# Antibody replacements against fructose-6-phosphate aldolase

A tyrosine on a β-strand, offering both an aromatic face and a hydroxyl group, marked this site on fructose-6-phosphate aldolase from Bacteroidota. Hydrophobic side chains and basic loop residues lay around it. The structures and binding effects described here were inferred by computation, and none was observed experimentally.

Target, possibly a single domain: MYIIKVKGKAKIPDYIQLRDDNFVLIAYFRADRPLKNLDKYGLEGKEEALQEVINQLPFGKIQALDI

Starting antibody Fv: VH: EVQLVESGGGLVQPGGSLRLSCAASGFTLSDFDTNWVRQAPGKGLEWVGEIYPRQLGGTTHYAESVKGRFTISRDDSKNSLYLQMNSLKTEDTAVYYCARLHVDYFTDDPDLRRESPWGQGTTVTVSS VL: DIVMTQTPLSLSVTPGQPASISCKSSQSLGEDDDGPPLNWVLQKPGQSPQRLIYERSNRDSGVPDRFSGSGSGTDFTLKISRVEAEDVGVYYCMQHLRLTTFGQGTKLEIK

Structure prediction before any mutation:
Amino acid sequence: MYIIKVKGKAKIPDYIQLRDDNFVLIAYFRADRPLKNLDKYGLEGKEEALQEVINQLPFGKIQALDI
Amino acid sequence: EVQLVESGGGLVQPGGSLRLSCAASGFTLSDFDTNWVRQAPGKGLEWVGEIYPRQLGGTTHYAESVKGRFTISRDDSKNSLYLQMNSLKTEDTAVYYCARLHVDYFTDDPDLRRESPWGQGTTVTVSS
Amino acid sequence: DIVMTQTPLSLSVTPGQPASISCKSSQSLGEDDDGPPLNWVLQKPGQSPQRLIYERSNRDSGVPDRFSGSGSGTDFTLKISRVEAEDVGVYYCMQHLRLTTFGQGTKLEIK
């Protein structure tokens, strides 16, 4: 699984993308919102670990998500 | 100015092959997710497939209707996208567009990131 | 695959009147607070398609503010507050959450 932090513009907030092992987009949510519904991505119980990754993630750089 | 120009369309018999080209200008093609979209006569738009930017390993994805018959490739030295179509069927008759469909998230230039160029299309006719 | 279903498939509108086009996805594209990966595309007569709206509600450059997109989950709407003659064409919704799929199109005509 891969993660990207997307920089917003004007009234568009920053977003997070999750992508599968073939880079197909599987989740697209606001970076400024509490993490929710992570069970459908196999990330149930990993909210704190994922939030820590998001906080340190540079914009526009895809990164492997190993949590 | 960003532009895409398709070429290579023509008349071909069922079971035949054809290769379409898409020349890009005003941006580096390998930095973006680029797509083939087709439109059969009098019908709606149908997504054919895509090639991801080099940063995502240049992976390709296809609509189920063309999987195994069509291959998307890119030549970075020519800044060009290709669609190799094999085992053509009459239902493949369409205008074929190359396009950037989505906001790109891998460039720092916000204007280039939001560009959504479409070519003018090239016509493929598969007929006996 | 996510199937996109548009209604109506054809629309005839008096100039200056509003128009509304519905798009329904077979799977949720995102929650109400999220910007779902849903775009609107217009193909004017004799032209290539052009994107109007990206990420549900963001107008592309040069798109008049009489166009607005809304919706969440599985239900999305494109509204034109006052139809003009230049708005004629076929409108497509498209999703890009799990690959890409288009709706069937809605043909807008002036009566």

Numbering runs sequentially along each chain. Every mutant was compared with its parent, the best design up to that point.

## Heavy-chain L56M/light-chain D33K

Heavy-chain L56M with light-chain D33K came out behind in the prediction. Leu56 in CDR-H2 had rested against target Phe23 and Ile62, while Asp33 in CDR-L1 grazed target Arg30 and Arg33. Those arginines might repel a lysine, but the mutant could not be placed reliably, and neither replacement was tested alone.

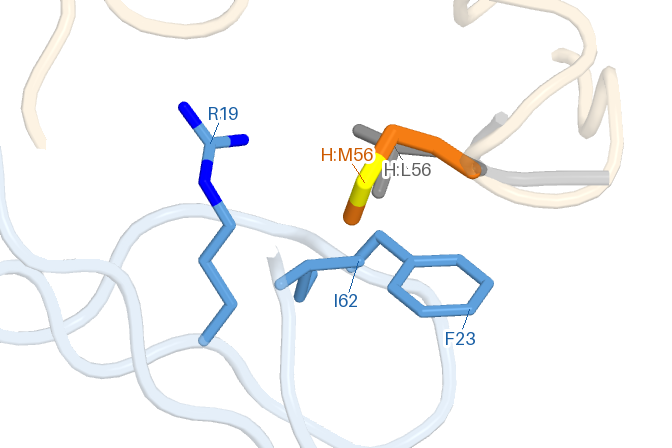
Heavy-chain L56M is overlaid on the parent's pose, with the old side chain gray, the new one orange, and target Arg19, Phe23 and Ile62 blue. Each close-up shows one of several predicted models, with close polar atoms joined by dashes; the text follows the consensus of the predictions, so the two can differ.

## Heavy-chain Y105N/light-chain D34E

Pairing heavy-chain Y105N with light-chain D34E left predicted affinity about level, and the parent stayed. In CDR-H3, asparagine still touched target Val6 but lost the packing and hydrogen bond to target Tyr28. The longer Glu34 in CDR-L1 settled against target Phe29. Either both effects were small or they offset each other.

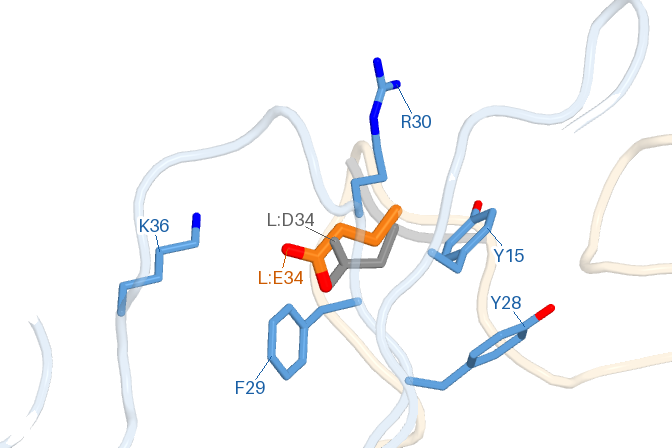
Light-chain D34E is shown with target Tyr15, Tyr28, Phe29 and Arg30.

## Light-chain N58W/L97Y

With light-chain N58W/L97Y, computed binding went down. Asn58 in CDR-L2 had contacted target Ile12, and Leu97 in CDR-L3 target Ile26. One or both aromatic rings may have been too bulky, although no dependable pose was available to check this.

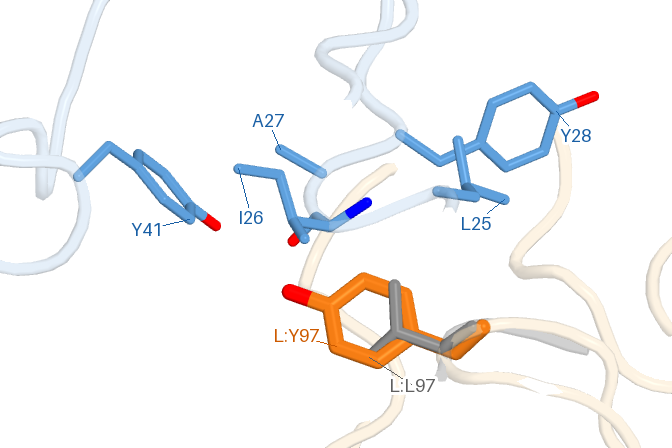
Light-chain L97Y is overlaid on the parent's pose near target Leu25, Ile26, Tyr28 and Tyr41.

## Heavy-chain S30E

Heavy-chain S30E was computed to be unfavorable. Ser30 in CDR-H1 had no consistent contact with the target, and the mutant's placement was uncertain, so the contacts did not explain the loss.

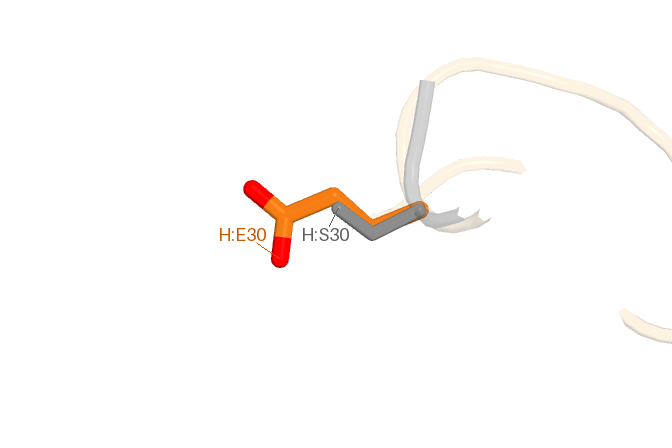
Heavy-chain S30E is overlaid on the parent's pose, with no target residue near enough to draw.

## Light-chain P37V

Predicted affinity rose with light-chain P37V, and this mutant became the parent. Valine lay against target Tyr28, as proline had, and the gains appeared elsewhere in CDR-L1. Light-chain Asp33 and Gly35 formed backbone-to-backbone hydrogen bonds with target Arg30 and Tyr28, respectively, and light-chain Pro36 met target Tyr15. Proline's ring restricts the backbone, so removing it probably let the loop align with the target strand.

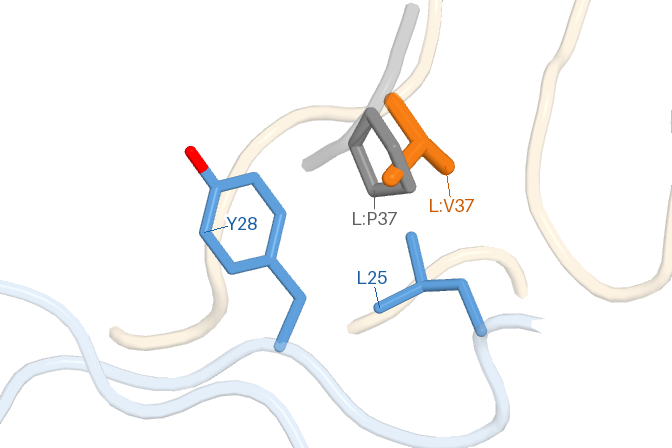
Light-chain P37V is shown beside target Leu25 and Tyr28.

## Light-chain H96L/L97N

The light-chain H96L/L97N mutant came out far behind in the prediction. In CDR-L3, His96 had brushed target Leu25, while Leu97 covered target Leu25 and Ile26. A polar asparagine would plausibly suit that hydrophobic patch poorly, but with two replacements and no trustworthy pose, the cause remained open.

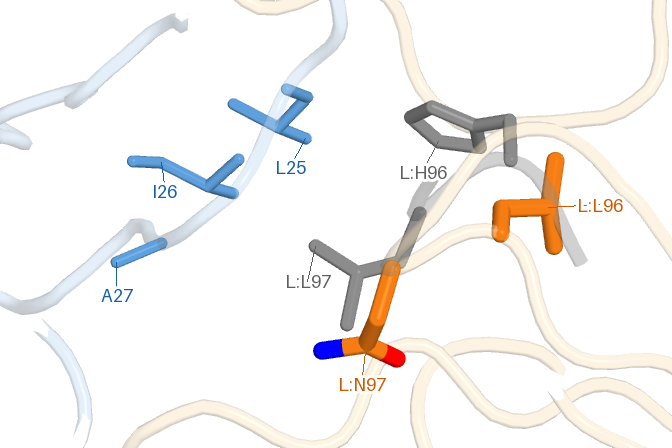
Light-chain H96L/L97N appears with target Leu25, Ile26 and Ala27.

## Heavy-chain Q55L

Heavy-chain Q55L made little difference to computed binding and was not kept. Gln55 in CDR-H2 had skimmed target Gly60 and Ile62, and leucine packed more fully on Ile62. That gain may have been canceled by the loss of hydrogen bonds from heavy-chain Tyr105 to target Tyr28 and from the light-chain Asp33 backbone to target Arg30.

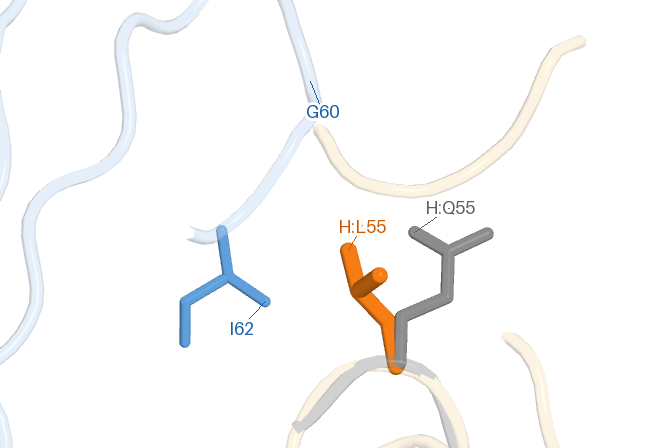
Heavy-chain Q55L is drawn near target Gly60 and Ile62.

## Light-chain L97V

Predicted affinity fell with light-chain L97V. Valine touched the same target residues as leucine, Leu25 and Ile26. Being shorter and branched closer to the backbone, it may have fitted them less closely.

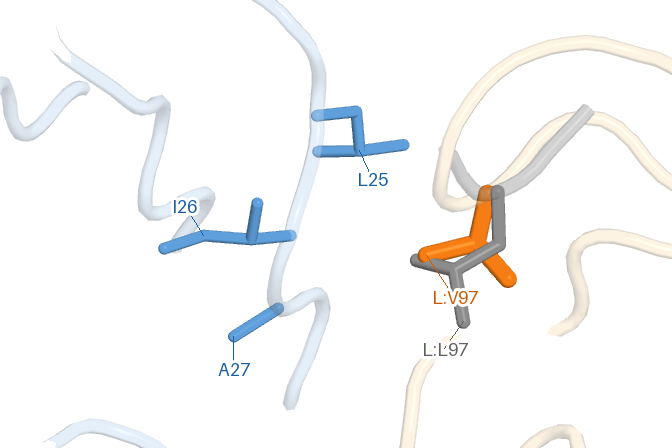
Light-chain L97V is shown against target Leu25, Ile26 and Ala27.

## Heavy-chain P53S/Q55S

Heavy-chain P53S/Q55S came out ahead in the prediction, and both replacements were carried forward. Position 53 had no stable target contact before or after, and Ser55 only grazed target Ile62. In CDR-H3, however, Tyr105 reached target Gln17 while losing its hydrogen bond to target Tyr28, and Phe106 reached target Gly60. The benefit therefore seemed indirect, perhaps a reseating of the heavy chain, and could not be assigned to either serine.

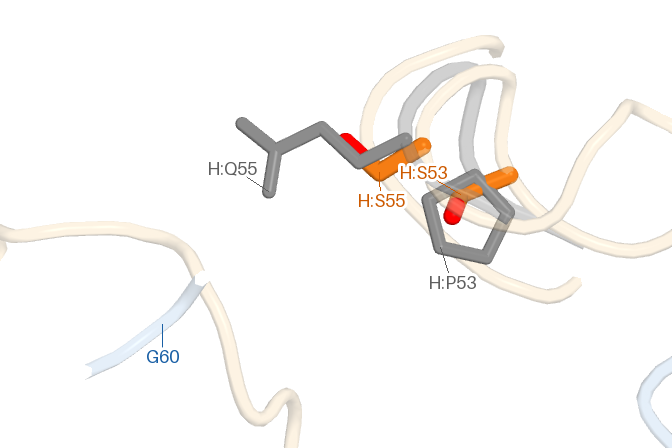
Heavy-chain P53S/Q55S appears with target Gly60.

## Heavy-chain F106Q

Computed binding went down with heavy-chain F106Q. The phenyl ring had lain against target Ile4 and Gly60, whereas glutamine found no lasting partner. Neighboring heavy-chain Tyr105 also lost target Gln17. This part of the target appeared to prefer a broad nonpolar face to a flexible amide.

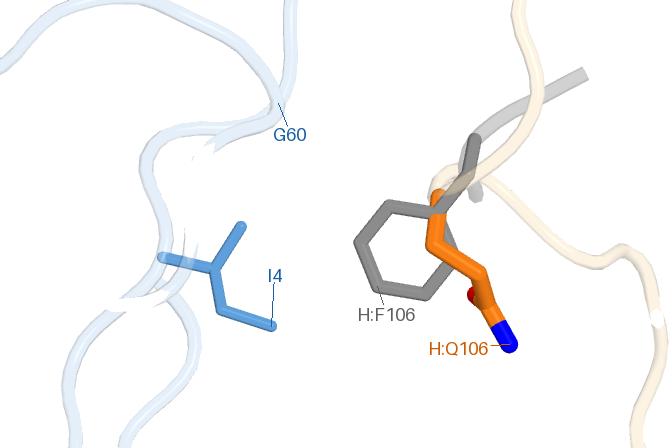
Heavy-chain F106Q is shown beside target Ile4 and Gly60.

## Heavy-chain S55R/L56Q

The heavy-chain pair S55R/L56Q was computed to be unfavorable. Arg55 leaned on target Ile62, and Gln56 hydrogen-bonded to target Arg19, where leucine had packed. Heavy-chain Thr59 meanwhile lost target Phe23. Polar groups must shed water to pair up, so the new bond may not have repaid the lost packing.

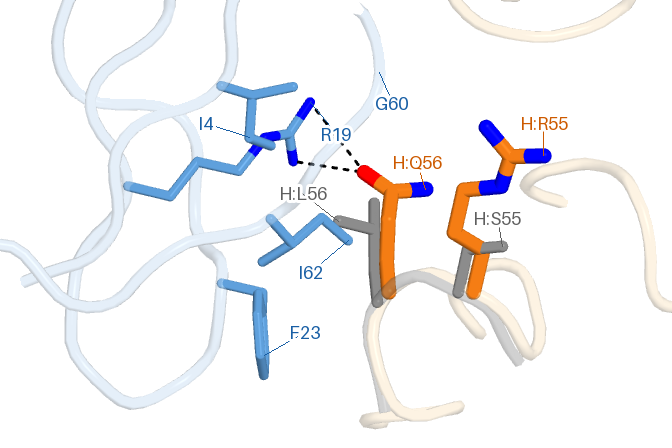
Heavy-chain S55R/L56Q is drawn with target Arg19, Phe23 and Ile62.

## Light-chain D34I/G35P

With light-chain D34I/G35P, predicted affinity fell. Asp34 had touched target Phe29, and Gly35 had hydrogen-bonded to the backbone of target Tyr28. Neither new residue held a contact, although light-chain Asp33 gained a salt bridge to target Arg30. Proline lacks both glycine's amide hydrogen and its flexibility, which may have disrupted the backbone pairing.

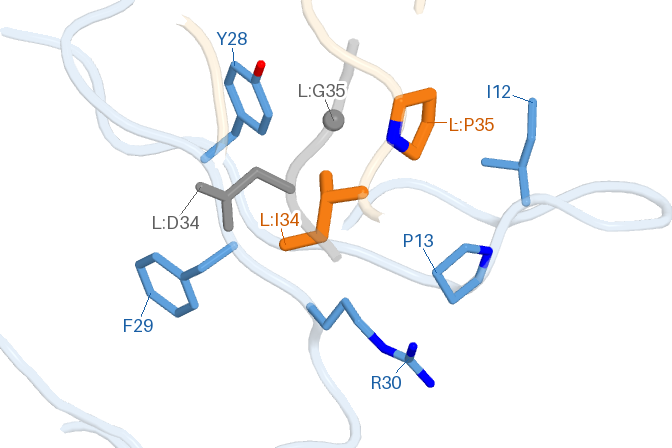
Light-chain D34I/G35P is shown near target Tyr28, Phe29 and Arg30, with the parent overlaid on the mutant's pose.

## Light-chain D33A/L97I

Light-chain D33A/L97I sent computed binding sharply down. Alanine gave up Asp33's salt bridge to target Arg33. Ile97 retained target Leu25 and Ile26 and added Ala27, while heavy-chain Tyr105 lost target Gln17. The missing charge, isoleucine's valine-like branching, or both could have been responsible.

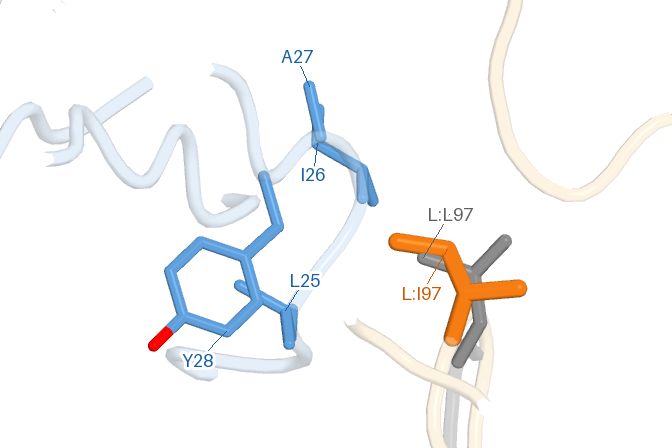
Light-chain L97I appears with target Leu25, Ile26, Ala27 and Tyr28.

## Light-chain L97V on the parent carrying heavy-chain P53S/Q55S

On this newer parent, light-chain L97V came out far behind in the prediction. Contacts with target Leu25 and Ile26 again persisted and did not account for the size of the drop. The repeated loss suggested that leucine's shape mattered, beyond its hydrophobicity.

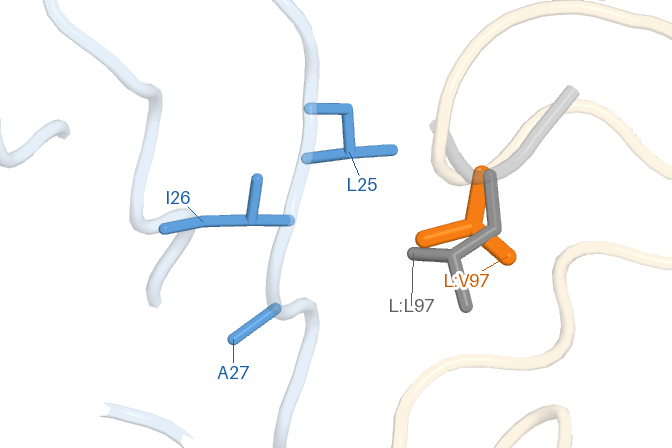
Light-chain L97V is drawn beside target Leu25, Ile26 and Ala27.

## Light-chain D33E

Light-chain D33E was computed to be roughly neutral, so the parent was retained. Aspartate had packed against target Arg33 and formed a salt bridge with it, whereas glutamate paired with target Lys36. With several basic residues nearby, either acid could apparently find a partner.

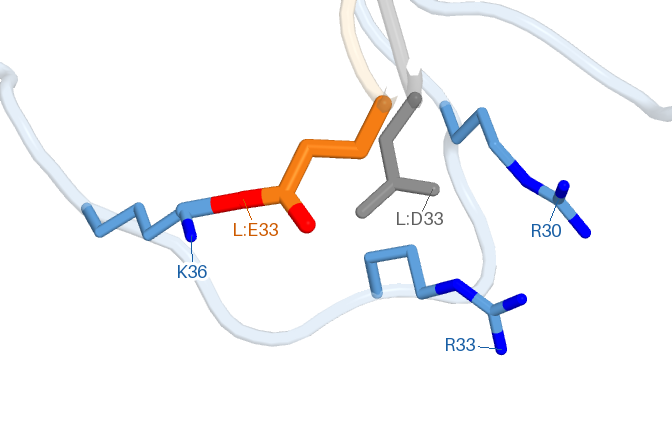
Light-chain D33E is shown among target Arg30, Arg33 and Lys36.

## Heavy-chain Y52M/R114Y

Computed binding went up with heavy-chain Y52M/R114Y, which became the parent. In CDR-H3, Arg114 had lacked a steady contact, whereas tyrosine lay against target Lys9 and Ile12. In CDR-H2, Met52 kept target Phe23 but let go of Val24. Light-chain Asp34 and Asn58 gained contacts with target Arg30 and Ile12, respectively. Heavy-chain Thr59 lost its hold on target Asn22 and Phe23, and heavy-chain His61 its packing on Asn22.

Exchanging a positive charge for a ring beside a lysine was a plausible source of the gain, but neither replacement was isolated.

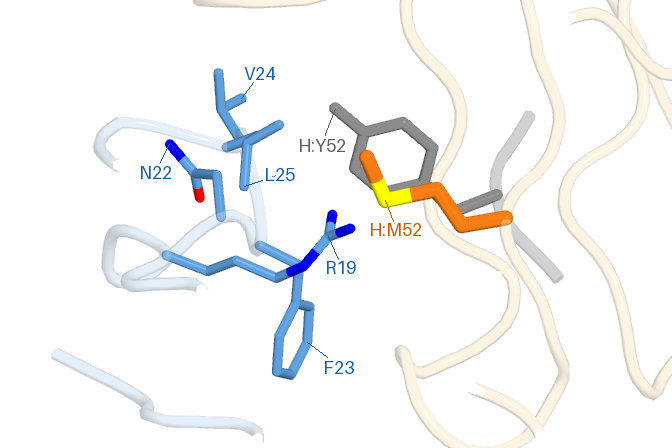
Heavy-chain Y52M appears with target Asn22, Phe23 and Val24.

## Light-chain R98K

Predicted affinity held about steady with light-chain R98K, which was not adopted. Lysine preserved the backbone hydrogen bond to target Leu25 but lost the packing on Ile26. Light-chain Glu31 gained a hydrogen bond to target Tyr41, while heavy-chain Arg113 released target Lys7 and light-chain Asp34 released target Arg30. The backbone may have mattered more here than the choice of basic side chain.

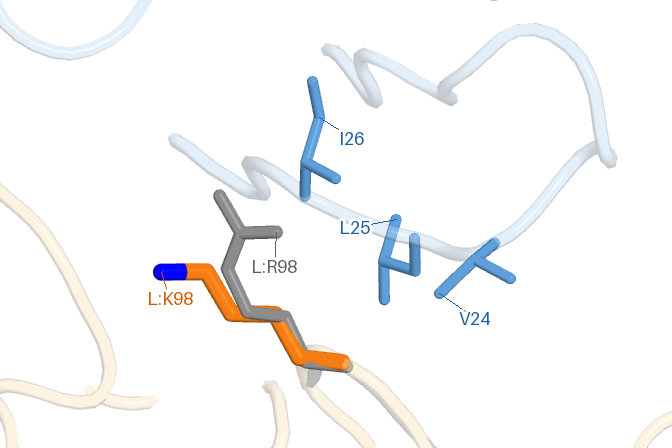
Light-chain R98K is shown with target Val24, Leu25 and Ile26.

## What the predictions favored

The best design combined light-chain P37V with heavy-chain Y52M/P53S/Q55S/R114Y. It came out far ahead of the start in the prediction, with a confidently modeled interface.

Its sequence: VH: EVQLVESGGGLVQPGGSLRLSCAASGFTLSDFDTNWVRQAPGKGLEWVGEIMSRSLGGTTHYAESVKGRFTISRDDSKNSLYLQMNSLKTEDTAVYYCARLHVDYFTDDPDLRYESPWGQGTTVTVSS VL: DIVMTQTPLSLSVTPGQPASISCKSSQSLGEDDDGPVLNWVLQKPGQSPQRLIYERSNRDSGVPDRFSGSGSGTDFTLKISRVEAEDVGVYYCMQHLRLTTFGQGTKLEIK

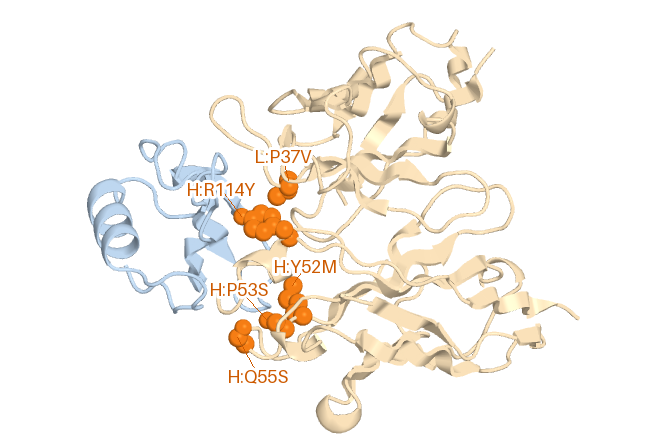
The whole complex shows the target in pale blue and the binder in pale orange, with side chains that differ from the start as orange spheres.

The modeled interface centered on the target stretch from Phe23 to Arg30. On the light chain, the predictions most clearly favored leucine at position 97, against target Leu25 and Ile26. They also preferred valine to proline at 37, beside target Tyr28, which light-chain Pro36, Glu55 and His96 helped surround. Either acid served at light-chain 33, facing the target's basic residues, and either arginine or lysine at 98.

On the heavy chain, the predictions favored phenylalanine over glutamine at 106, although its contacts were not evident in the final model. That model placed nonpolar Met52 and Leu56 on target Phe23, Tyr105 on target Ile4 and Val6, and Tyr114 on target Lys9 and Ile12. Met52 and Tyr114 were supported only as a pair, as were the small serines at 53 and 55.

The predictions argued against shortening light-chain Leu97 or placing glutamate at heavy-chain 30. Paired replacements gave more tentative warnings against other residues at light-chain 97 or heavy-chain 56, loss of the acid at light-chain 33, and proline at light-chain 35. Overall, they favored closely fitted nonpolar side chains and a CDR-L1 loop free to lie along the target strand.